Q: The target is a DUF3168 domain-containing protein, with this sequence: MFPYAPKVVRDYLAAQTGIRVSGDVPTNRPNPLITVSSVPIGPELEGVKQRILSKRRLIIQCWNTSEVTAGELAEQVRDLLLQAPYEHIGIRRVNIVGEPAKWNEPVTGSPRFQLTVDVLLRAT

The starting minibinder is: SREMRMKRELQRRYPYSPPEFFIYGYEMARRYGERALRAVEKAAKDGEYSPSFARVGREFLEMLS

Backbone model:
């Protein structure tokens, strides 16, 4: 059974940073906050086939009180993800698909940076 | 275009969601329909997808039907 990539990555980032990491933005959003979500890749989106595929695309958002601090968090997260395969967790490889970029929340303008990674999980 | 109007409507309703949710959610609903969406909804209950992604995909499917 494959571990769920969002959970594996959330637990890793929380352990490395001490920052709250979640799948969706919680009510009364804290700062700093990291969110890790997956999106399907490929033409078939059946649950069995998704679990057979070890590669997952993750969308990571880094929220903070200012643009500077959100951007710094995003660069820290980028570096931590690139080191994840060396830290003896269920992650074999990380590829940066989208580099950290400013993506302020459109309604309130709240500072947010986003990056996108593909994660190759260990098959067990 | 109709696709762009649908994406803007859902982005307004889900302002915290990553933009990729609207790209991939739209393609999922358009190309694969109900079967894929049910699989994603089930996987979201297990934690593979955020609940908001599953909801966005469902709303696209309803708009397209």
């Amino acid at each position: 059974m494959f571990p769920y990539a969002p959970k594996v990555v959330r637990d890793y980032l929380a352990a490395q940073t001490g920052i709250r990491v979640s799948g969706d933005v919680p009510t009364n959003r804290p700062n700093p906050l990291i969110t890790v979500s997956s999106v399907p890749i490929g033409p078939e989106l059946e649950g069995v086939k998704q679990r057979i595929l070890s590669k997952r695309r993750l969308i990571i958002q880094c929220w903070n009180t200012s643009e500077v601090t959100a951007g710094e968090l995003a660069e820290q997260v980028r570096d931590l993800l690139l080191q994840a395969p060396y830290e003896h967790i269920g992650i074999r490889r990380v590829n940066i698909v989208g580099e950290p970029a400013k993506w302020n929340e459109p309604v309130t303008g709240s500072p947010r940076f986003q990056l996108t990674v593909d994660v190759l999980l260990r098959a067990t | 275009s109709r696709e762009m109007r649908m994406k803007r409507e859902l982005q307004r309703r889900y302002p915290y969601s990553p933009p990729e949710f609207f790209i991939y959610g739209y393609e999922m609903a358009r190309r694969y329909g109900e079967r894929a969406l049910r699989a994603v909804e089930k996987a979201a209950k297990d934690g593979e997808y955020s609940p908001s992604f599953a909801r966005v995909g469902r709303e696209f499917l309803e708009m397209l039907s």

A: All the structures here are computed, as is every judgment that a change strengthens, weakens or preserves binding.

Q: What's the verdict on the first trial, tryptophan in place of the binder's Ala39?

A: Unfavorable: weaker binding is predicted. Ala39, in helix 3, has no steady contact with the target, and with tryptophan the model cannot place the binder confidently. The large ring may cause crowding. The starting design remains the template, meaning the best design so far, on which the next substitution is made.

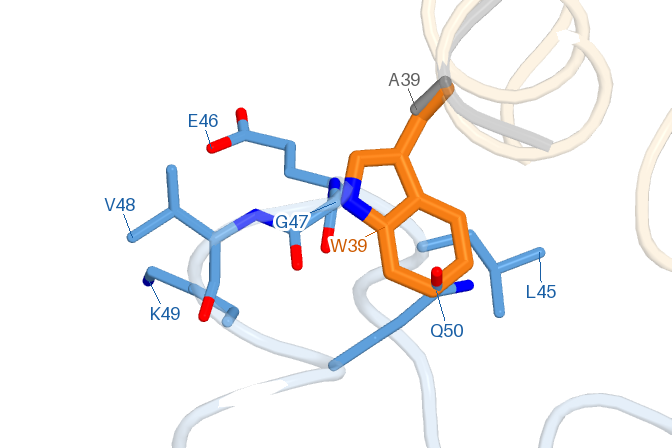
Tryptophan in place of Ala39, overlaid on the earlier pose near target Leu45 to Gln50, with the old side chain gray, the new one orange and target residues blue. These views use one predicted model apiece and draw its polar contacts as dashes; only those that persist from model to model count as bonds in the text.

Q: Is complex formation favored or disfavored by threonine in place of the binder's Tyr16?

A: Favored, by prediction, and this becomes the template. In this loop, tyrosine lies against target Val25, Trp63 and Glu105. Threonine keeps Val25, Trp63 and the backbone hydrogen bond to target Arg112, while the binder's Pro15 takes over at Glu105. Farther off, binder Phe53 loses touch with target Val39. A compact, branched side chain may let the loop settle more closely.

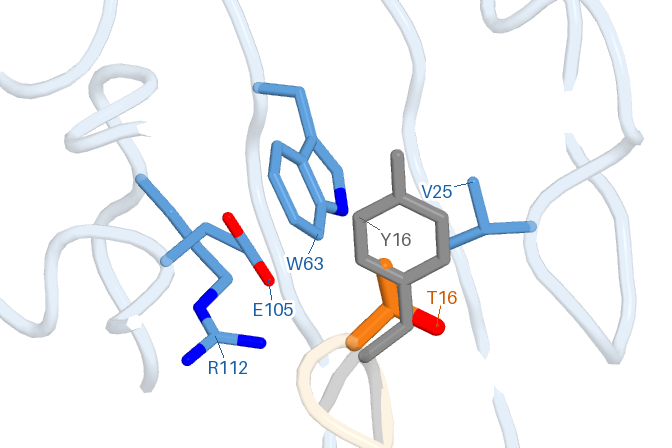
Threonine in place of Tyr16, with target Val25, Trp63, Glu105 and Arg112.

Q: Would arginine in place of the binder's Glu48 be expected to raise or lower binding?

A: Lower it, most likely, so the template stands. This loop glutamate forms a salt bridge with target Arg56 but sits near the like charge of target Glu44. Arginine reverses that, pairing with Glu44 and approaching Arg56. Contacts with target Tyr4 and Ser38 persist, which suggests that positive charge or extra length suits the spot poorly.

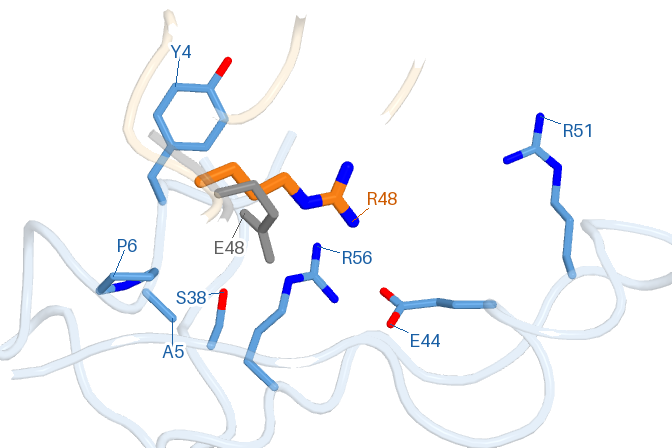
Arginine in place of Glu48, with target Tyr4, Ser38, Glu44 and Arg56.

Q: And aspartate in place of Glu48: better, worse or a tie?

A: Better, as modelled, and it is carried forward. Aspartate keeps the salt bridge to target Arg56, the contact with Tyr4 and the backbone hydrogen bond to Ser38. One carbon shorter, it no longer brings its charge close to Glu44, and relief of that repulsion plausibly explains the gain.

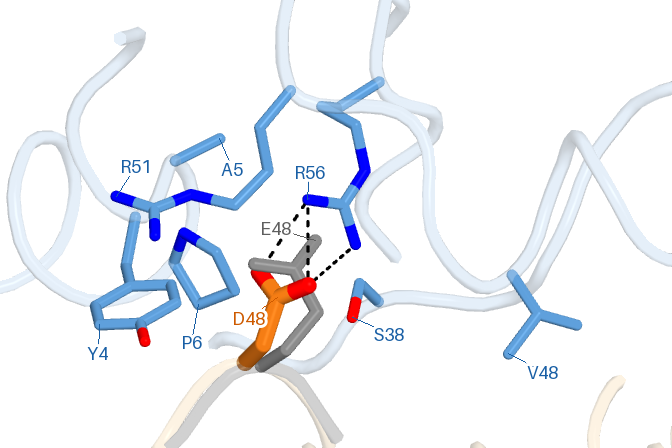
Aspartate in place of Glu48, with target Tyr4, Ser38 and Arg56.

Q: Should I worry about lysine in place of the binder's Glu20?

A: No, it should enhance predicted binding, and it joins the template. Glu20, in helix 2, touches target Ile59 and hydrogen-bonds to Gln114. Lysine rests against both and bonds to Gln114 through a backbone hydrogen bond.

Nearby, the backbone bond to target Arg112 passes from binder Thr16 to Pro15 and Ser17, and Pro19 gains contact with that arginine. Binder Tyr24 loses target Pro40, and Asp48 loses its salt bridge. Lysine forms no salt bridge itself, so the benefit may come from its long carbon chain and the reseated loop.

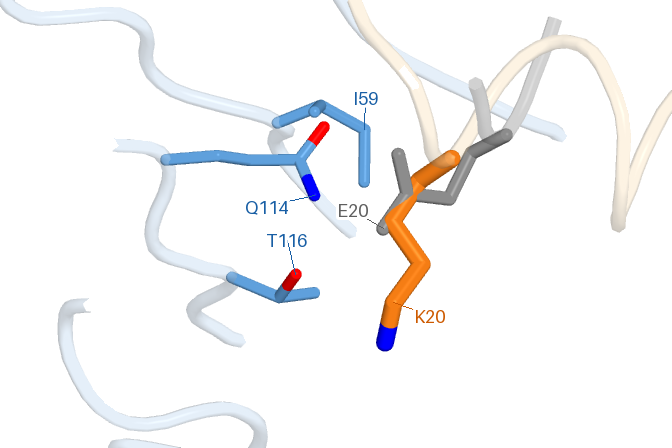
Lysine in place of Glu20, with target Ile59, Gln114 and Thr116.

Q: Does binding survive aspartate in place of the binder's Ser17 intact?

A: Yes, it is predicted to be about the same, and the template keeps serine. Either loop residue makes a backbone hydrogen bond to target Arg112, which may be why the swap matters little. Binder Lys20 gains a hydrogen bond to target Thr116, without evident benefit.

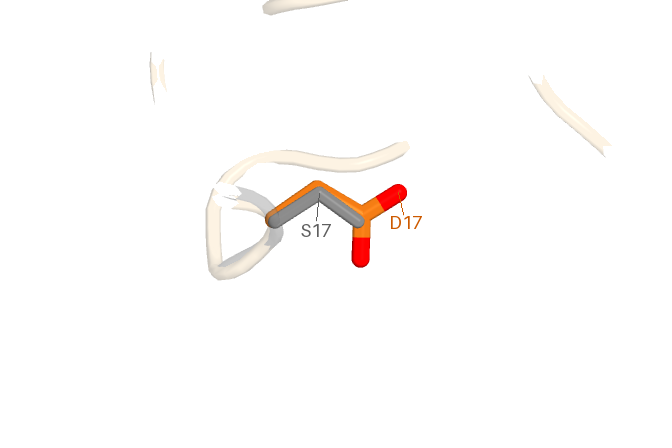
Aspartate in place of Ser17, with no target residue close enough to be drawn.

Q: What's the verdict on lysine in place of Ser17?

A: Strongly unfavorable: much weaker binding is predicted, and serine stays. No reliable pose emerges to show what becomes of the bond to target Arg112. Since serine and aspartate both work, I suspect that a long, positive side chain is unwelcome beside that arginine.

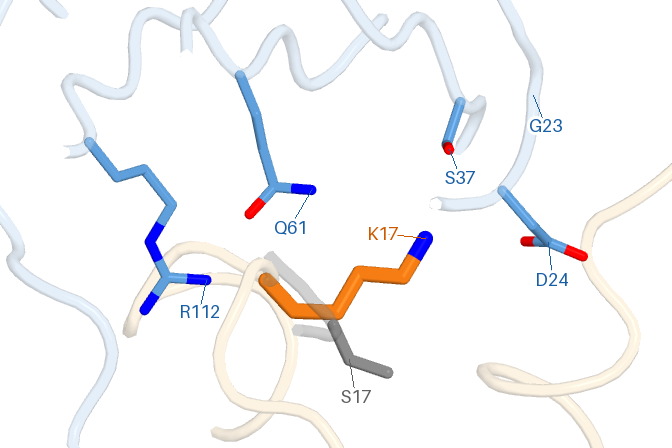
Lysine in place of Ser17, overlaid on the earlier pose near target Asp24, Gln61 and Arg112.

Q: Does glycine in place of the binder's Ala36 favor or disfavor the complex?

A: It heavily disfavors it in the prediction, leaving the binder's position uncertain, so alanine is retained. Ala36 only grazes target Leu45, too little to explain the drop. Glycine tends to destabilize helices and may loosen helix 3.

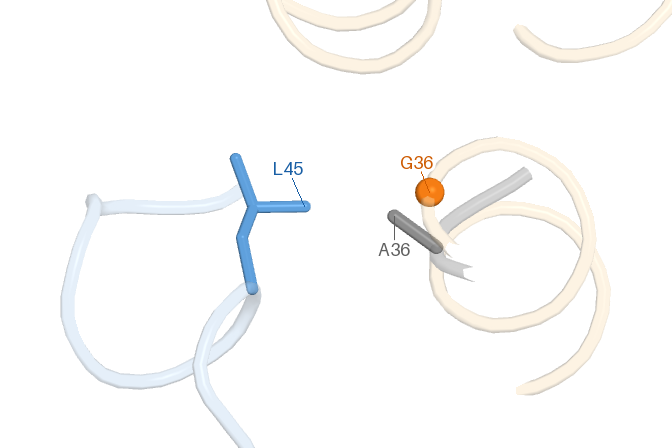
Glycine in place of Ala36, overlaid on the earlier pose beside target Leu45.

Q: Relative to the template, would glutamate in place of the binder's Ser52 raise or lower binding?

A: The model expects it to fall sharply, so the template is unchanged. Ser52, in helix 4, hydrogen-bonds to target Asp24, and the variant has no dependable pose. Replacing a small hydrogen-bond donor with a negative charge would probably repel that aspartate.

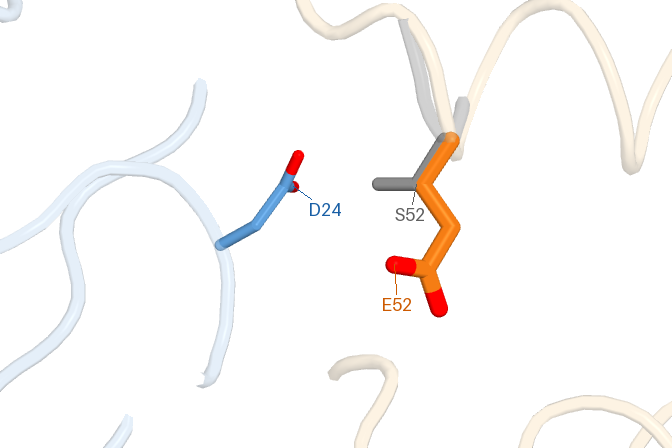
Glutamate in place of Ser52, overlaid on the earlier pose beside target Asp24.

Q: How would you tag glutamine in place of the binder's Pro19: better, worse or tie?

A: Far worse, by prediction, and it is dropped. Pro19, early in helix 2, nestles against target Trp103, Arg112 and Gln114. With glutamine the model settles on no convincing arrangement. A flexible, polar side chain likely reproduces neither proline's compact surface nor its backbone constraint.

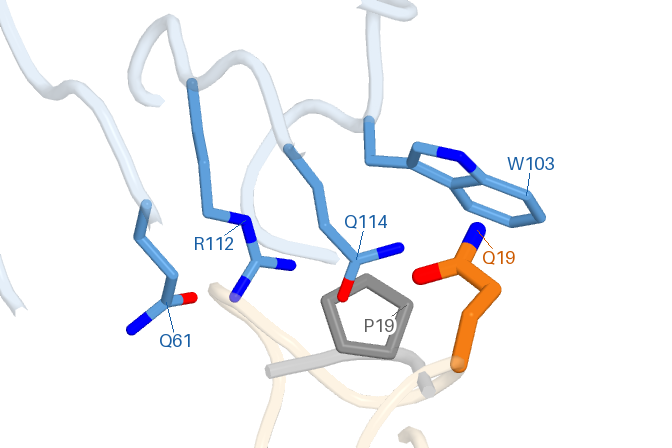
Glutamine in place of Pro19, overlaid on the earlier pose near target Trp103, Arg112 and Gln114.

Q: Should I be concerned about leucine in place of the binder's Pro15?

A: Yes, binding is predicted to worsen greatly, so proline stays. Pro15 lies along target Glu105, Pro106 and Val107, with a backbone hydrogen bond to Arg112. Leucine is also nonpolar, yet yields no trustworthy pose. The rigid ring may be what holds this loop in shape.

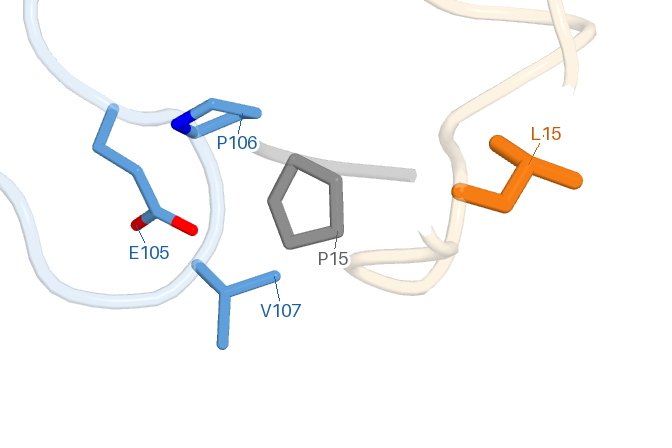
Leucine in place of Pro15, overlaid on the earlier pose near target Glu105, Pro106 and Val107.

Q: Does binding come through glutamine in place of the binder's Tyr24 intact?

A: No, it weakens severely in the model, and the template stands. From helix 2, Tyr24 leans on target Val39 and Arg57 and hydrogen-bonds to the arginine. The glutamine variant cannot be placed with confidence. Glutamine can form hydrogen bonds, but presumably lacks the reach and broad face needed here.

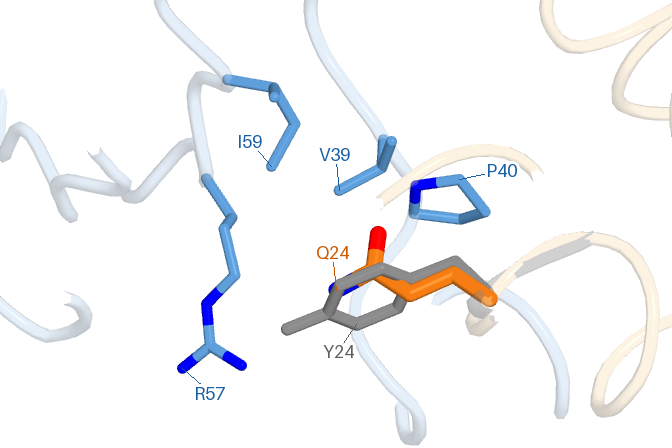
Glutamine in place of Tyr24, overlaid on the earlier pose near target Val39, Pro40, Arg57 and Ile59.

Q: What's the verdict on phenylalanine in place of Tyr24?

A: Very unfavorable: predicted binding is much weaker, so tyrosine is kept. The ring still meets target Val39 and Arg57, but the hydrogen bond disappears. Only the hydroxyl has been removed, which points to that bond as important. Taken with glutamine, this suggests the site needs a polar tip held at the end of a ring.

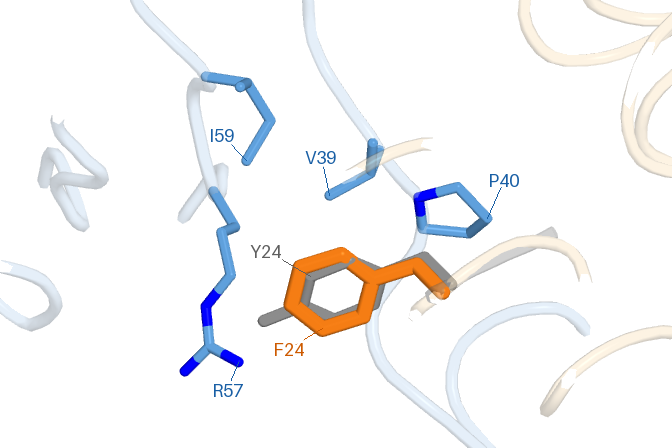
Phenylalanine in place of Tyr24, with target Val39, Pro40, Arg57 and Ile59.

Q: Is complex formation favored or disfavored by methionine in place of the binder's Phe53?

A: Strongly disfavored, computationally, and the substitution is set aside. In the template, Phe53 of helix 4 covers target Val39 and Pro40. Methionine leaves the docking unresolved. Though hydrophobic, its flexible chain may be a poor stand-in for a flat, rigid ring.

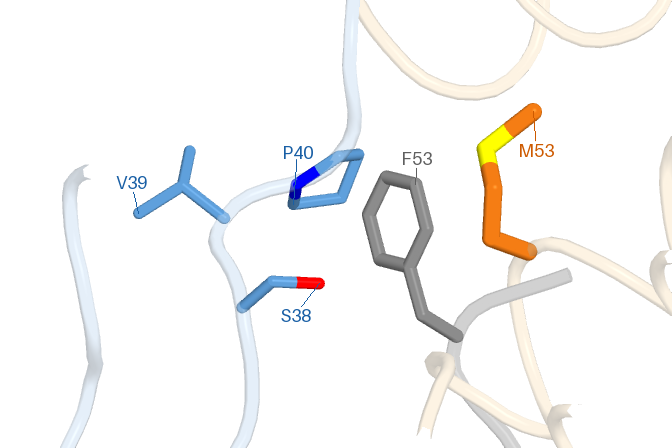
Methionine in place of Phe53, with target Ser38, Val39 and Pro40.

Q: Would you expect valine in place of the binder's Tyr32 to raise or lower binding?

A: Neither; it would likely leave binding about unchanged, and the template keeps tyrosine. Tyr32, in helix 2, touches target Leu45 and Glu46 and hydrogen-bonds to the latter. Valine retains only Leu45, while binder Asp48 gains a backbone hydrogen bond to target Arg56 and binder Tyr49 bonds to target Gln50. Either the Glu46 interaction adds little or those gains offset its loss.

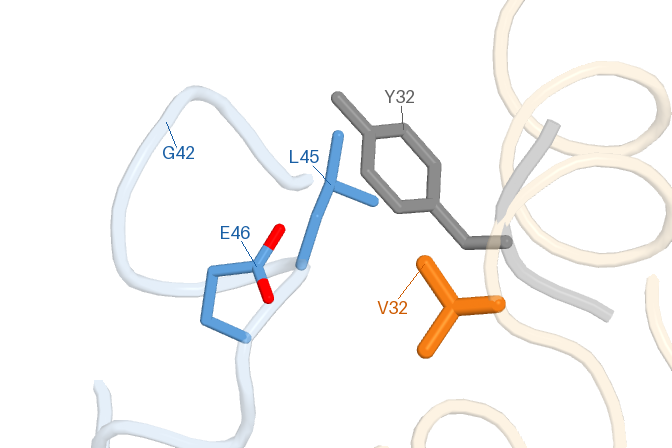
Valine in place of Tyr32, with target Gly42, Leu45 and Glu46.

Q: Better, worse or tie for lysine in place of the binder's Pro15?

A: Much worse, as predicted binding goes, so proline remains. Although target Glu105 offers an opposite charge, no credible pose replaces proline's fit along Glu105 to Val107. With both leucine and lysine faring badly, loop geometry seems the likeliest explanation.

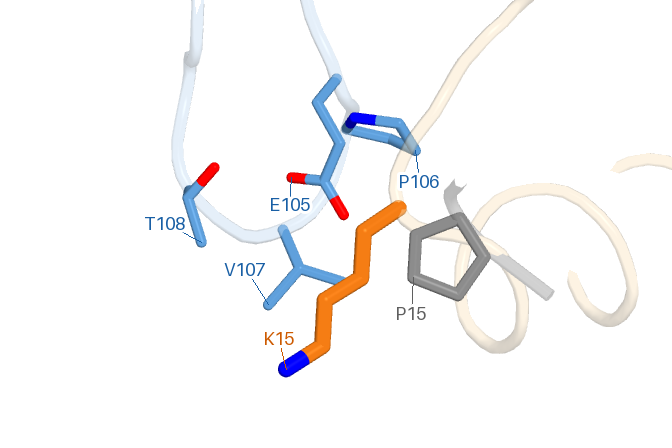
Lysine in place of Pro15, overlaid on the earlier pose near target Glu105 to Thr108.

Q: Is leucine in place of the binder's Pro19 cause for worry?

A: Yes, modelled binding falls steeply, and the template is unchanged. Proline's seat against target Trp103, Arg112 and Gln114 gives way to an uncertain pose. Nonpolar leucine fails as polar glutamine does, implying that proline's shape matters more than hydrophobicity alone.

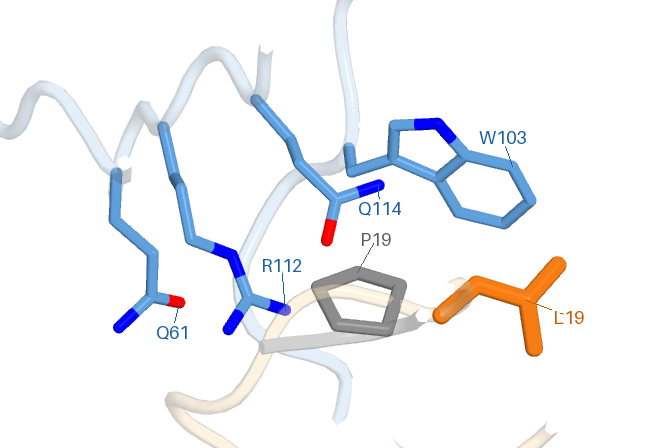
Leucine in place of Pro19, overlaid on the earlier pose near target Trp103, Arg112 and Gln114.

Q: Does binding survive lysine in place of the binder's Tyr49?

A: No, it is predicted to weaken drastically, so tyrosine stays. This loop residue spans target Ser38, Val39 and Pro40 and hydrogen-bonds to Glu44. Lysine could in principle pair with Glu44, but the model finds no firm placement. The lost aromatic surface probably outweighs any attraction.

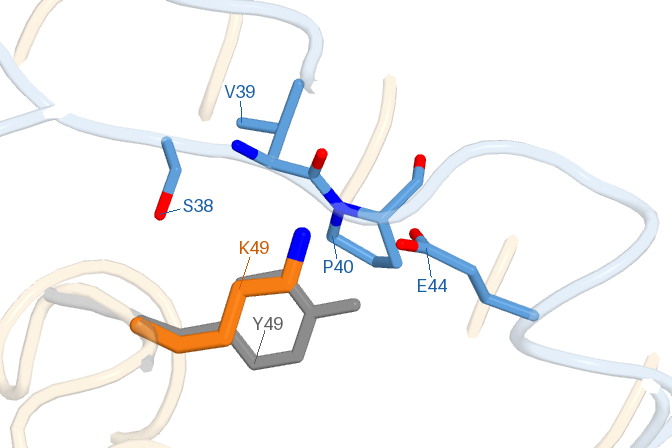
Lysine in place of Tyr49, overlaid on the earlier pose near target Ser38, Val39, Pro40 and Glu44.

Q: Which design is best overall?

A: The one with threonine in place of Tyr16, lysine in place of Glu20 and aspartate in place of Glu48. It has a confidently modelled interface and is predicted to bind far better than the start.

Its sequence is: SREMRMKRELQRRYPTSPPKFFIYGYEMARRYGERALRAVEKAAKDGDYSPSFARVGREFLEMLS

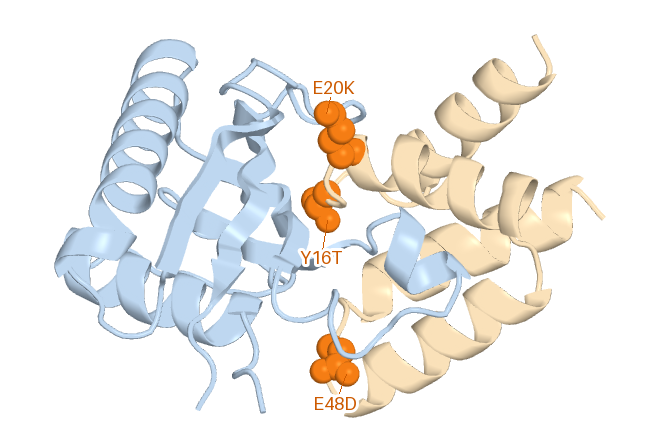
The whole final complex, with the target pale blue, the binder pale orange and the side chains that differ from the start as orange spheres.

Q: What does this target want from a binder?

A: The predictions favor binder prolines at 15 and 19, facing target Glu105 to Val107 and Trp103 respectively, with the loop backbone bonding to Arg112. They prefer compact threonine at 16, serine or aspartate at 17, and lysine at 20 against target Ile59 and Gln114.

Around target Val39 they favor the binder's aromatic Tyr24, Tyr49 and Phe53, with the Tyr24 hydroxyl reaching target Arg57. Binder position 52 suits a small hydrogen-bond donor facing target Asp24, and 48 a short acid. Binder Pro18, Phe21, Met28 and Ser50 also make contact but are untested, while position 32 accepts tyrosine or valine against target Leu45.

The predictions argue against replacing the tested prolines or those three aromatics, and against lysine at 17, arginine at 48 or glutamate at 52. They also discourage glycine at 36 and tryptophan at 39, although the alanines there make little or no contact with the target.